# Reading a minibinder's interface with an EthD domain

The starting design is a helical minibinder of 65 residues, set against an EthD domain-containing protein from Gammaproteobacteria.

Target sequence: MNLELIAAFKNRQRAHAIAKQVHGIIYCDDREDIDHLPFGALVSAQTDNLTAFADAADVGAYLVCRREIKPRQSMTDSGSLPGVIGLFTLVANPELGHNASDHHWRDMHAPLAVKVHKAMSFYSQLSIMHTFHGPRWDGFALCGFDSMTDLRERFFDSAEGEKRIHEDVAVFSDSEKSPRRIIATEVRFG

Starting design: MSELEKQVEQAVEEFGPDAALAVLVIVYEYMKKRGKEEEFLDALRDIKESSRDPAIKGILEILLS

The binder's first helix makes mostly polar contacts, reaching the target's H98, H130 and several arginines. Its second helix lies over a largely hydrophobic patch that includes the target's L3, L50, L63 and F132. All structures and effects on binding described here come from computation, not experiment.

## 1. Q10L and R34W

With Q10L and R34W, the design is predicted to bind far worse than the start. Binder Q10, in helix 1, had hydrogen-bonded to the target's H98, while R34, in helix 2, formed a salt bridge with the target's D55. Neither new side chain can keep those bonds, but the pose is too uncertain to show which loss matters.

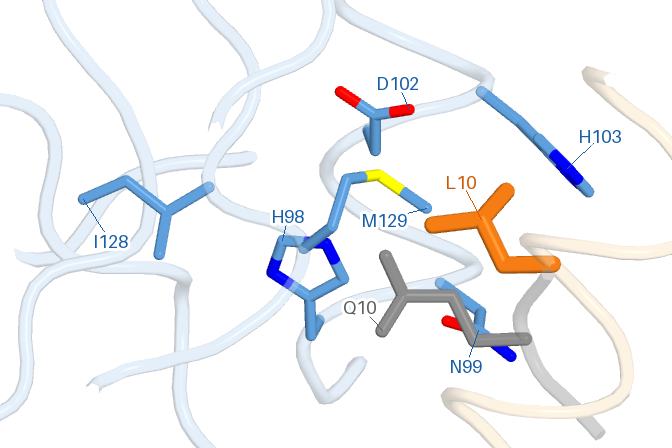
Q10L near the target's H98, N99 and D102, with the old side chain gray, the new one orange and target residues blue. These views use one predicted model apiece and draw its polar contacts as dashes; the description keeps to bonds found in a majority of the models.

## 2. Q7I and Y30R

The modelled interface deteriorates sharply with Q7I and Y30R, and no reliable pose emerges. Isoleucine cannot reproduce Q7's hydrogen bond to the target's H130. Arginine brings charge where Y30 lay against the target's nonpolar L50, A54 and F132. Either could be costly, and the starting design stays.

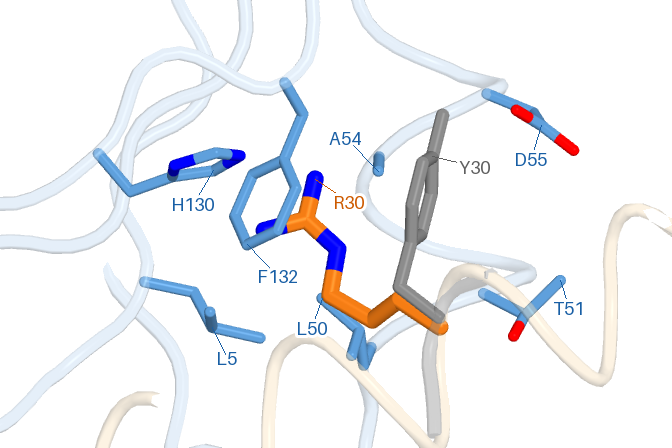
Y30R, overlaid on the earlier pose, near the target's L50, A54 and F132.

## 3. Q7H and A19E

Q7H with A19E is predicted to bind worse, so neither is kept. Histidine may not reach the target's H130 as glutamine did, and glutamate puts a charge where A19, in helix 2, touched the target's M1. Without a trustworthy pose, both explanations remain guesses.

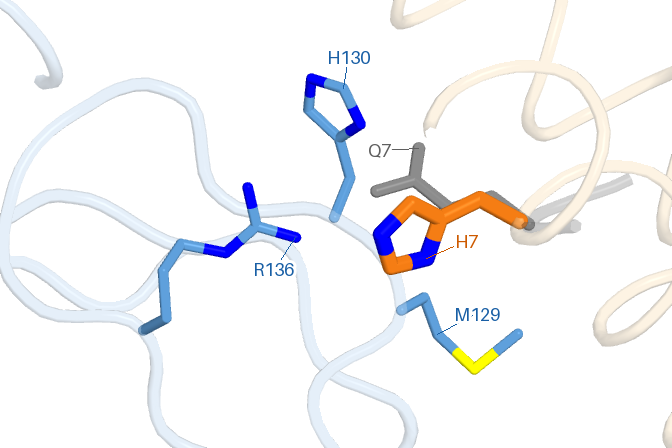
Q7H, overlaid on the earlier pose, near the target's M129, H130 and R136.

## 4. E14T and A19I

E14T and A19I improve the modelled interface, giving the best design so far. Binder E14 formed salt bridges with the target's R67 and R106 but also sat near the negative D102. Neutral threonine hydrogen-bonds to the target's N99 and H103 and makes a backbone hydrogen bond with R106. Relief of charge repulsion may outweigh the lost bridges, although I19, which just grazes the target's M1 and L3, could contribute.

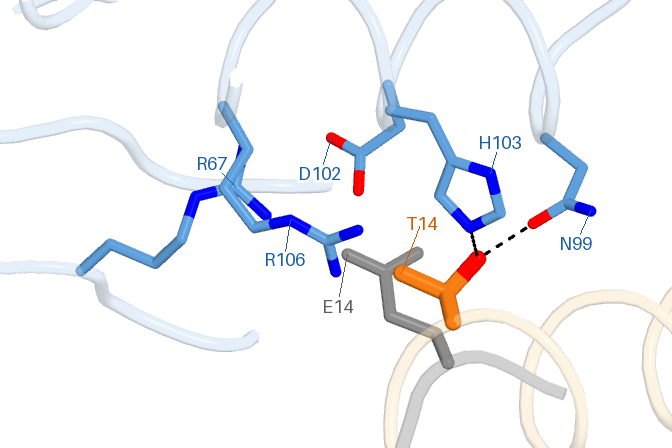
E14T among the target's R67, N99, D102, H103 and R106.

## 5. K33S and R34K

Predicted binding improves with K33S and R34K in helix 2, and both are carried forward. Serine rests against the target's T51 as lysine did, and K34 retains the salt bridge to the target's D55. The unchanged partners leave the gain unexplained.

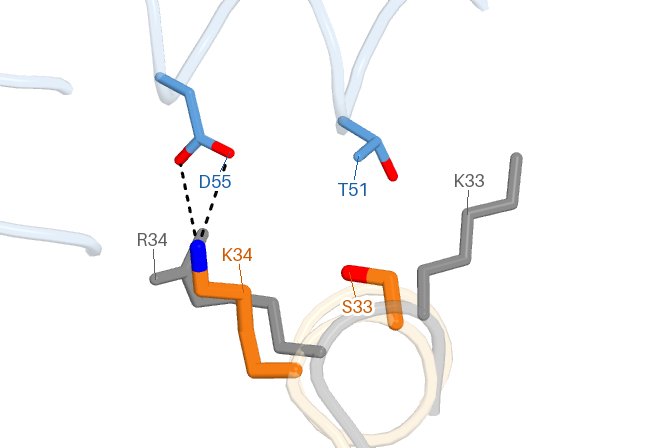
K33S and R34K beside the target's T51 and D55.

## 6. A11L and K57L

The design carrying A11L and K57L is predicted to bind far better and becomes the best so far. In helix 1, leucine settles against the target's M129, which alanine scarcely reached. Binder Q10 also gains contacts with the target's D102 and M129, while other polar contacts rearrange. Position 57, in helix 4, has no stable target contact either way. Closer packing is a plausible cause, but neither replacement is tested alone.

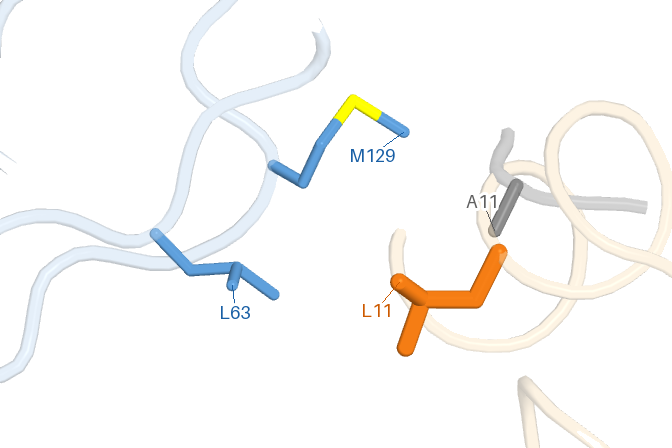
A11L near the target's L63 and M129.

## 7. Q7K and V23T

Combining Q7K with V23T makes the modelled interface much worse, and the pair is dropped. Lysine keeps the hydrogen bond to the target's H130 and adds one to the M129 backbone. In helix 2, V23 lay against the target's L3 and L63; threonine meets L63 and M129, bringing a hydroxyl into nonpolar surroundings. The pose shifts, and binder Q10 loses its bonds to the target's H98 and D102.

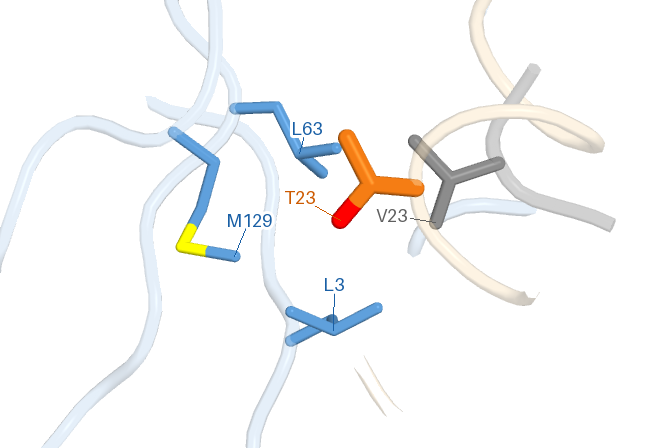
V23T beside the target's L3, L63 and M129.

## 8. I19V and Y30W

I19V and Y30W are predicted to weaken binding greatly and are not retained. Valine still touches the target's M1. Tryptophan keeps the target's F132 but trades T51 and A54 for L50, while binder Q10 again loses its hydrogen bonds. The larger ring may disturb how the binder sits, though valine's part is unknown.

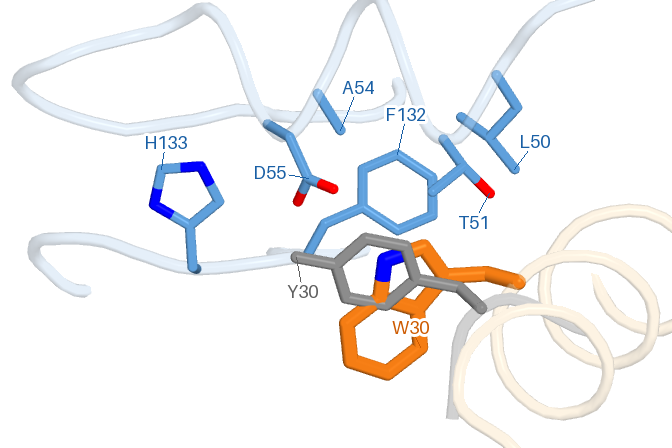
Y30W near the target's L50, T51, A54 and F132.

## 9. Q10F and Y28R

The modelled interface improves with Q10F and Y28R, making this the best design so far. Phenylalanine gives up glutamine's hydrogen bonds and lies against the target's H98, N99 and D102, while binder Q7 gains a bond to the target's M129 backbone. Position 28, in helix 2, makes no lasting target contact before or after. A broad ring may suit this surface, which would mean that design 1's result reflects more than lost hydrogen bonding at position 10.

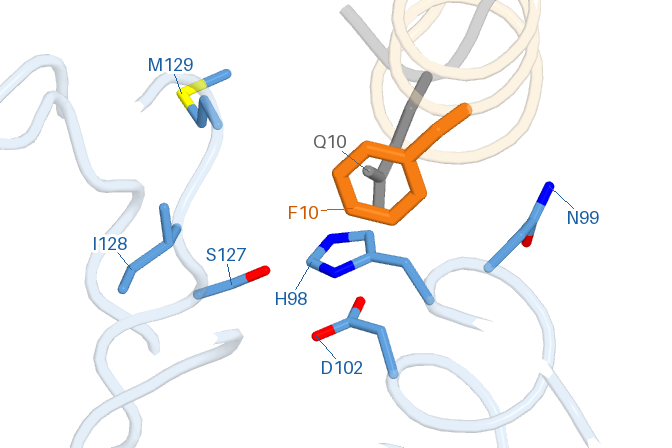
Q10F against the target's H98, N99 and D102.

## 10. Q7D and V23T

With Q7D and V23T, the design is predicted to bind worse and is set aside. Aspartate exchanges hydrogen bonds to the target's M129 backbone and H130 for a salt bridge with R136. Threonine keeps the target's L63 but loses M129, and binder I26 loses L63. Both V23T designs fare poorly, suggesting a preference for a nonpolar side chain, although each also alters position 7.

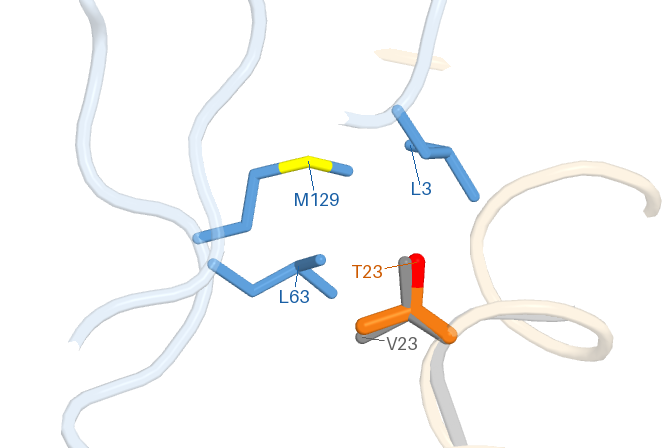
V23T with the target's L3, L63 and M129.

## 11. E3H and E13D

E3H and E13D, both in helix 1, leave predicted binding about the same, so design 9 remains the best so far. Histidine hydrogen-bonds to the target's R136, whereas E3 had no consistent partner. The shorter aspartate keeps the bond to the target's N99 but loses contact with H103. The effects may be small or may cancel.

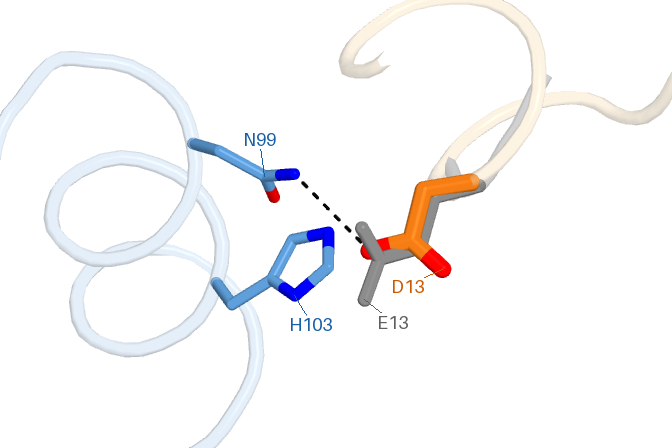
E13D near the target's N99 and H103.

## 12. E13L and Y30W

The modelled interface deteriorates under E13L and Y30W, and neither is kept. Leucine cannot hydrogen-bond to the target's N99 and only brushes it and H103. Tryptophan keeps the target's L50 and F132 and adds A54 and D55, but both it and binder S33 lose a contact with T51. Excess bulk would fit both Y30W designs, though the lost N99 bond may also matter.

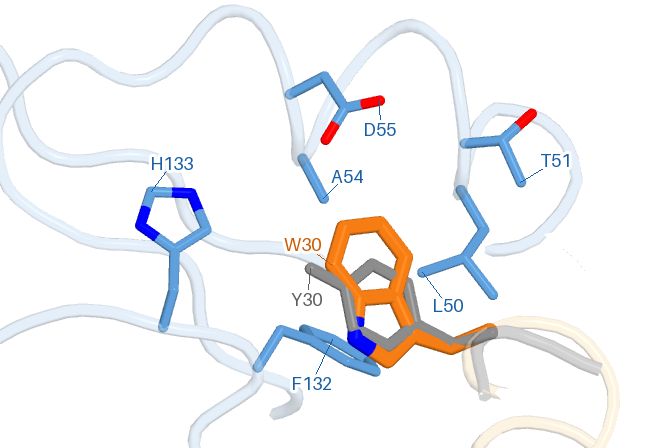
Y30W among the target's L50, T51, A54, D55 and F132.

## 13. E3H and E29K

Pairing E3H with E29K makes little difference to predicted binding, and the best design so far stands. Histidine again bonds to the target's R136. Lysine, in helix 2, just skims the target's D48, where glutamate had no regular contact. A new hydrogen bond need not bring a net gain.

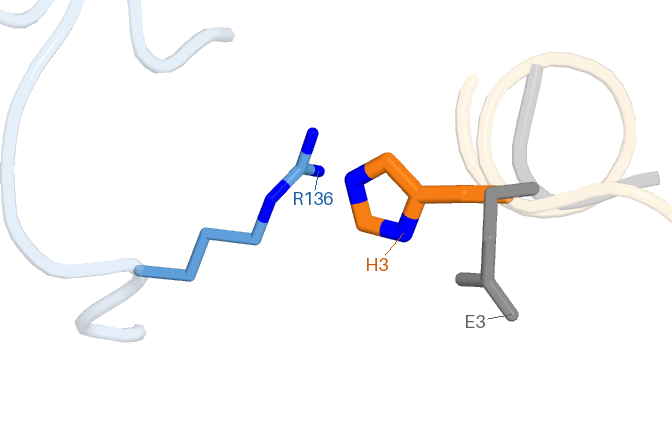
E3H beside the target's R136.

## 14. I26L and Y30F

After I26L and Y30F, the modelled interface is essentially as good as before, and design 9 stays. In helix 2, leucine keeps the target's L63 and adds T47. Phenylalanine retains the target's L50, T51 and F132 and adds A54, suggesting that tyrosine's ring matters more than its hydroxyl.

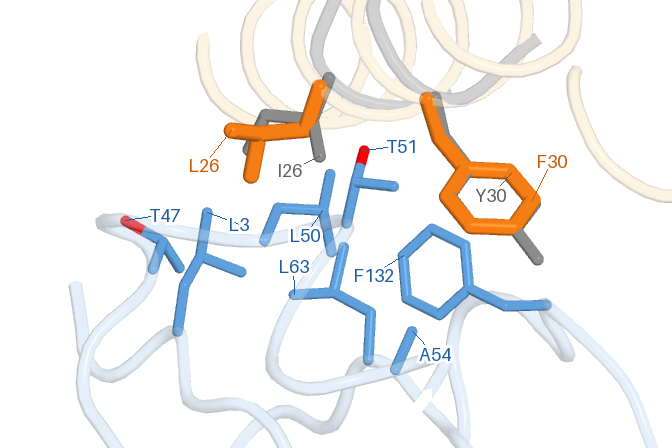
I26L and Y30F near the target's T47, L50, L63 and F132.

## 15. Q7D and L11A

Q7D and L11A give a design predicted to bind better, and both are kept. Aspartate hydrogen-bonds to the target's H130, though no longer to the M129 backbone. Alanine hardly reaches M129, but binder F10 now packs there, perhaps taking over leucine's role. Binder E3 and F15 gain contacts with the target's R136 and S127, respectively. Design 10 shares Q7D, so the contrasting outcomes point to V23T hurting, L11A helping, or both.

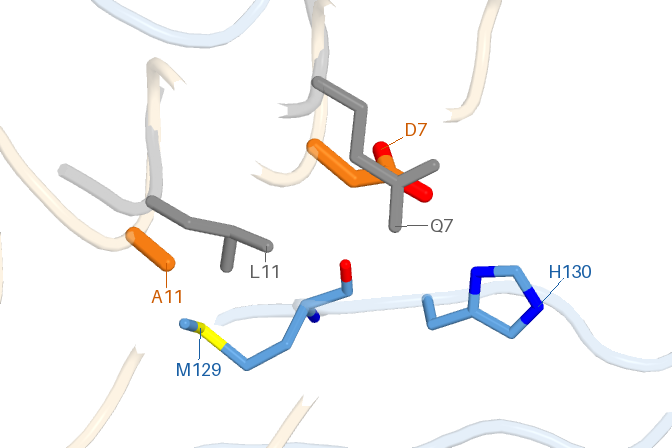
Q7D and L11A near the target's M129 and H130.

## What the target favors

Design 15 is the best overall, with a confidently modelled interface and far better predicted binding than the start. It carries Q7D, Q10F, E14T, A19I, Y28R, K33S, R34K and K57L.

Final design: MSELEKDVEFAVETFGPDIALAVLVIVREYMKSKGKEEEFLDALRDIKESSRDPAILGILEILLS

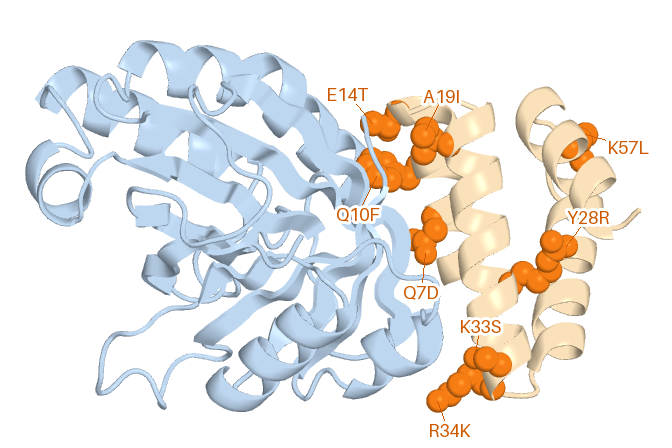
The final complex, with the target pale blue, the binder pale orange and side chains that differ from the start as orange spheres.

The predictions favor a nonpolar center. Binder F15, V23, I26 and V27 cover the target's M1, L3, L63, M129 and H130, although F15 and V27 are never varied. Position 30 suits tyrosine or phenylalanine against the target's L50 and F132. Phenylalanine fits position 10, and with it present, alanine suffices at 11.

Around this center, the favored designs have polar partners: aspartate or glutamine at 7 for the target's H130, an acidic residue at 13 for N99, threonine at 14 for H103, serine at 33 for T51 and a positive charge at 34 for D55.

The predictions caution against threonine at 23, tryptophan or arginine at 30 and, more tentatively, a negative charge at 14 beside the target's D102. Because the replacements come in pairs, each preference remains an inference.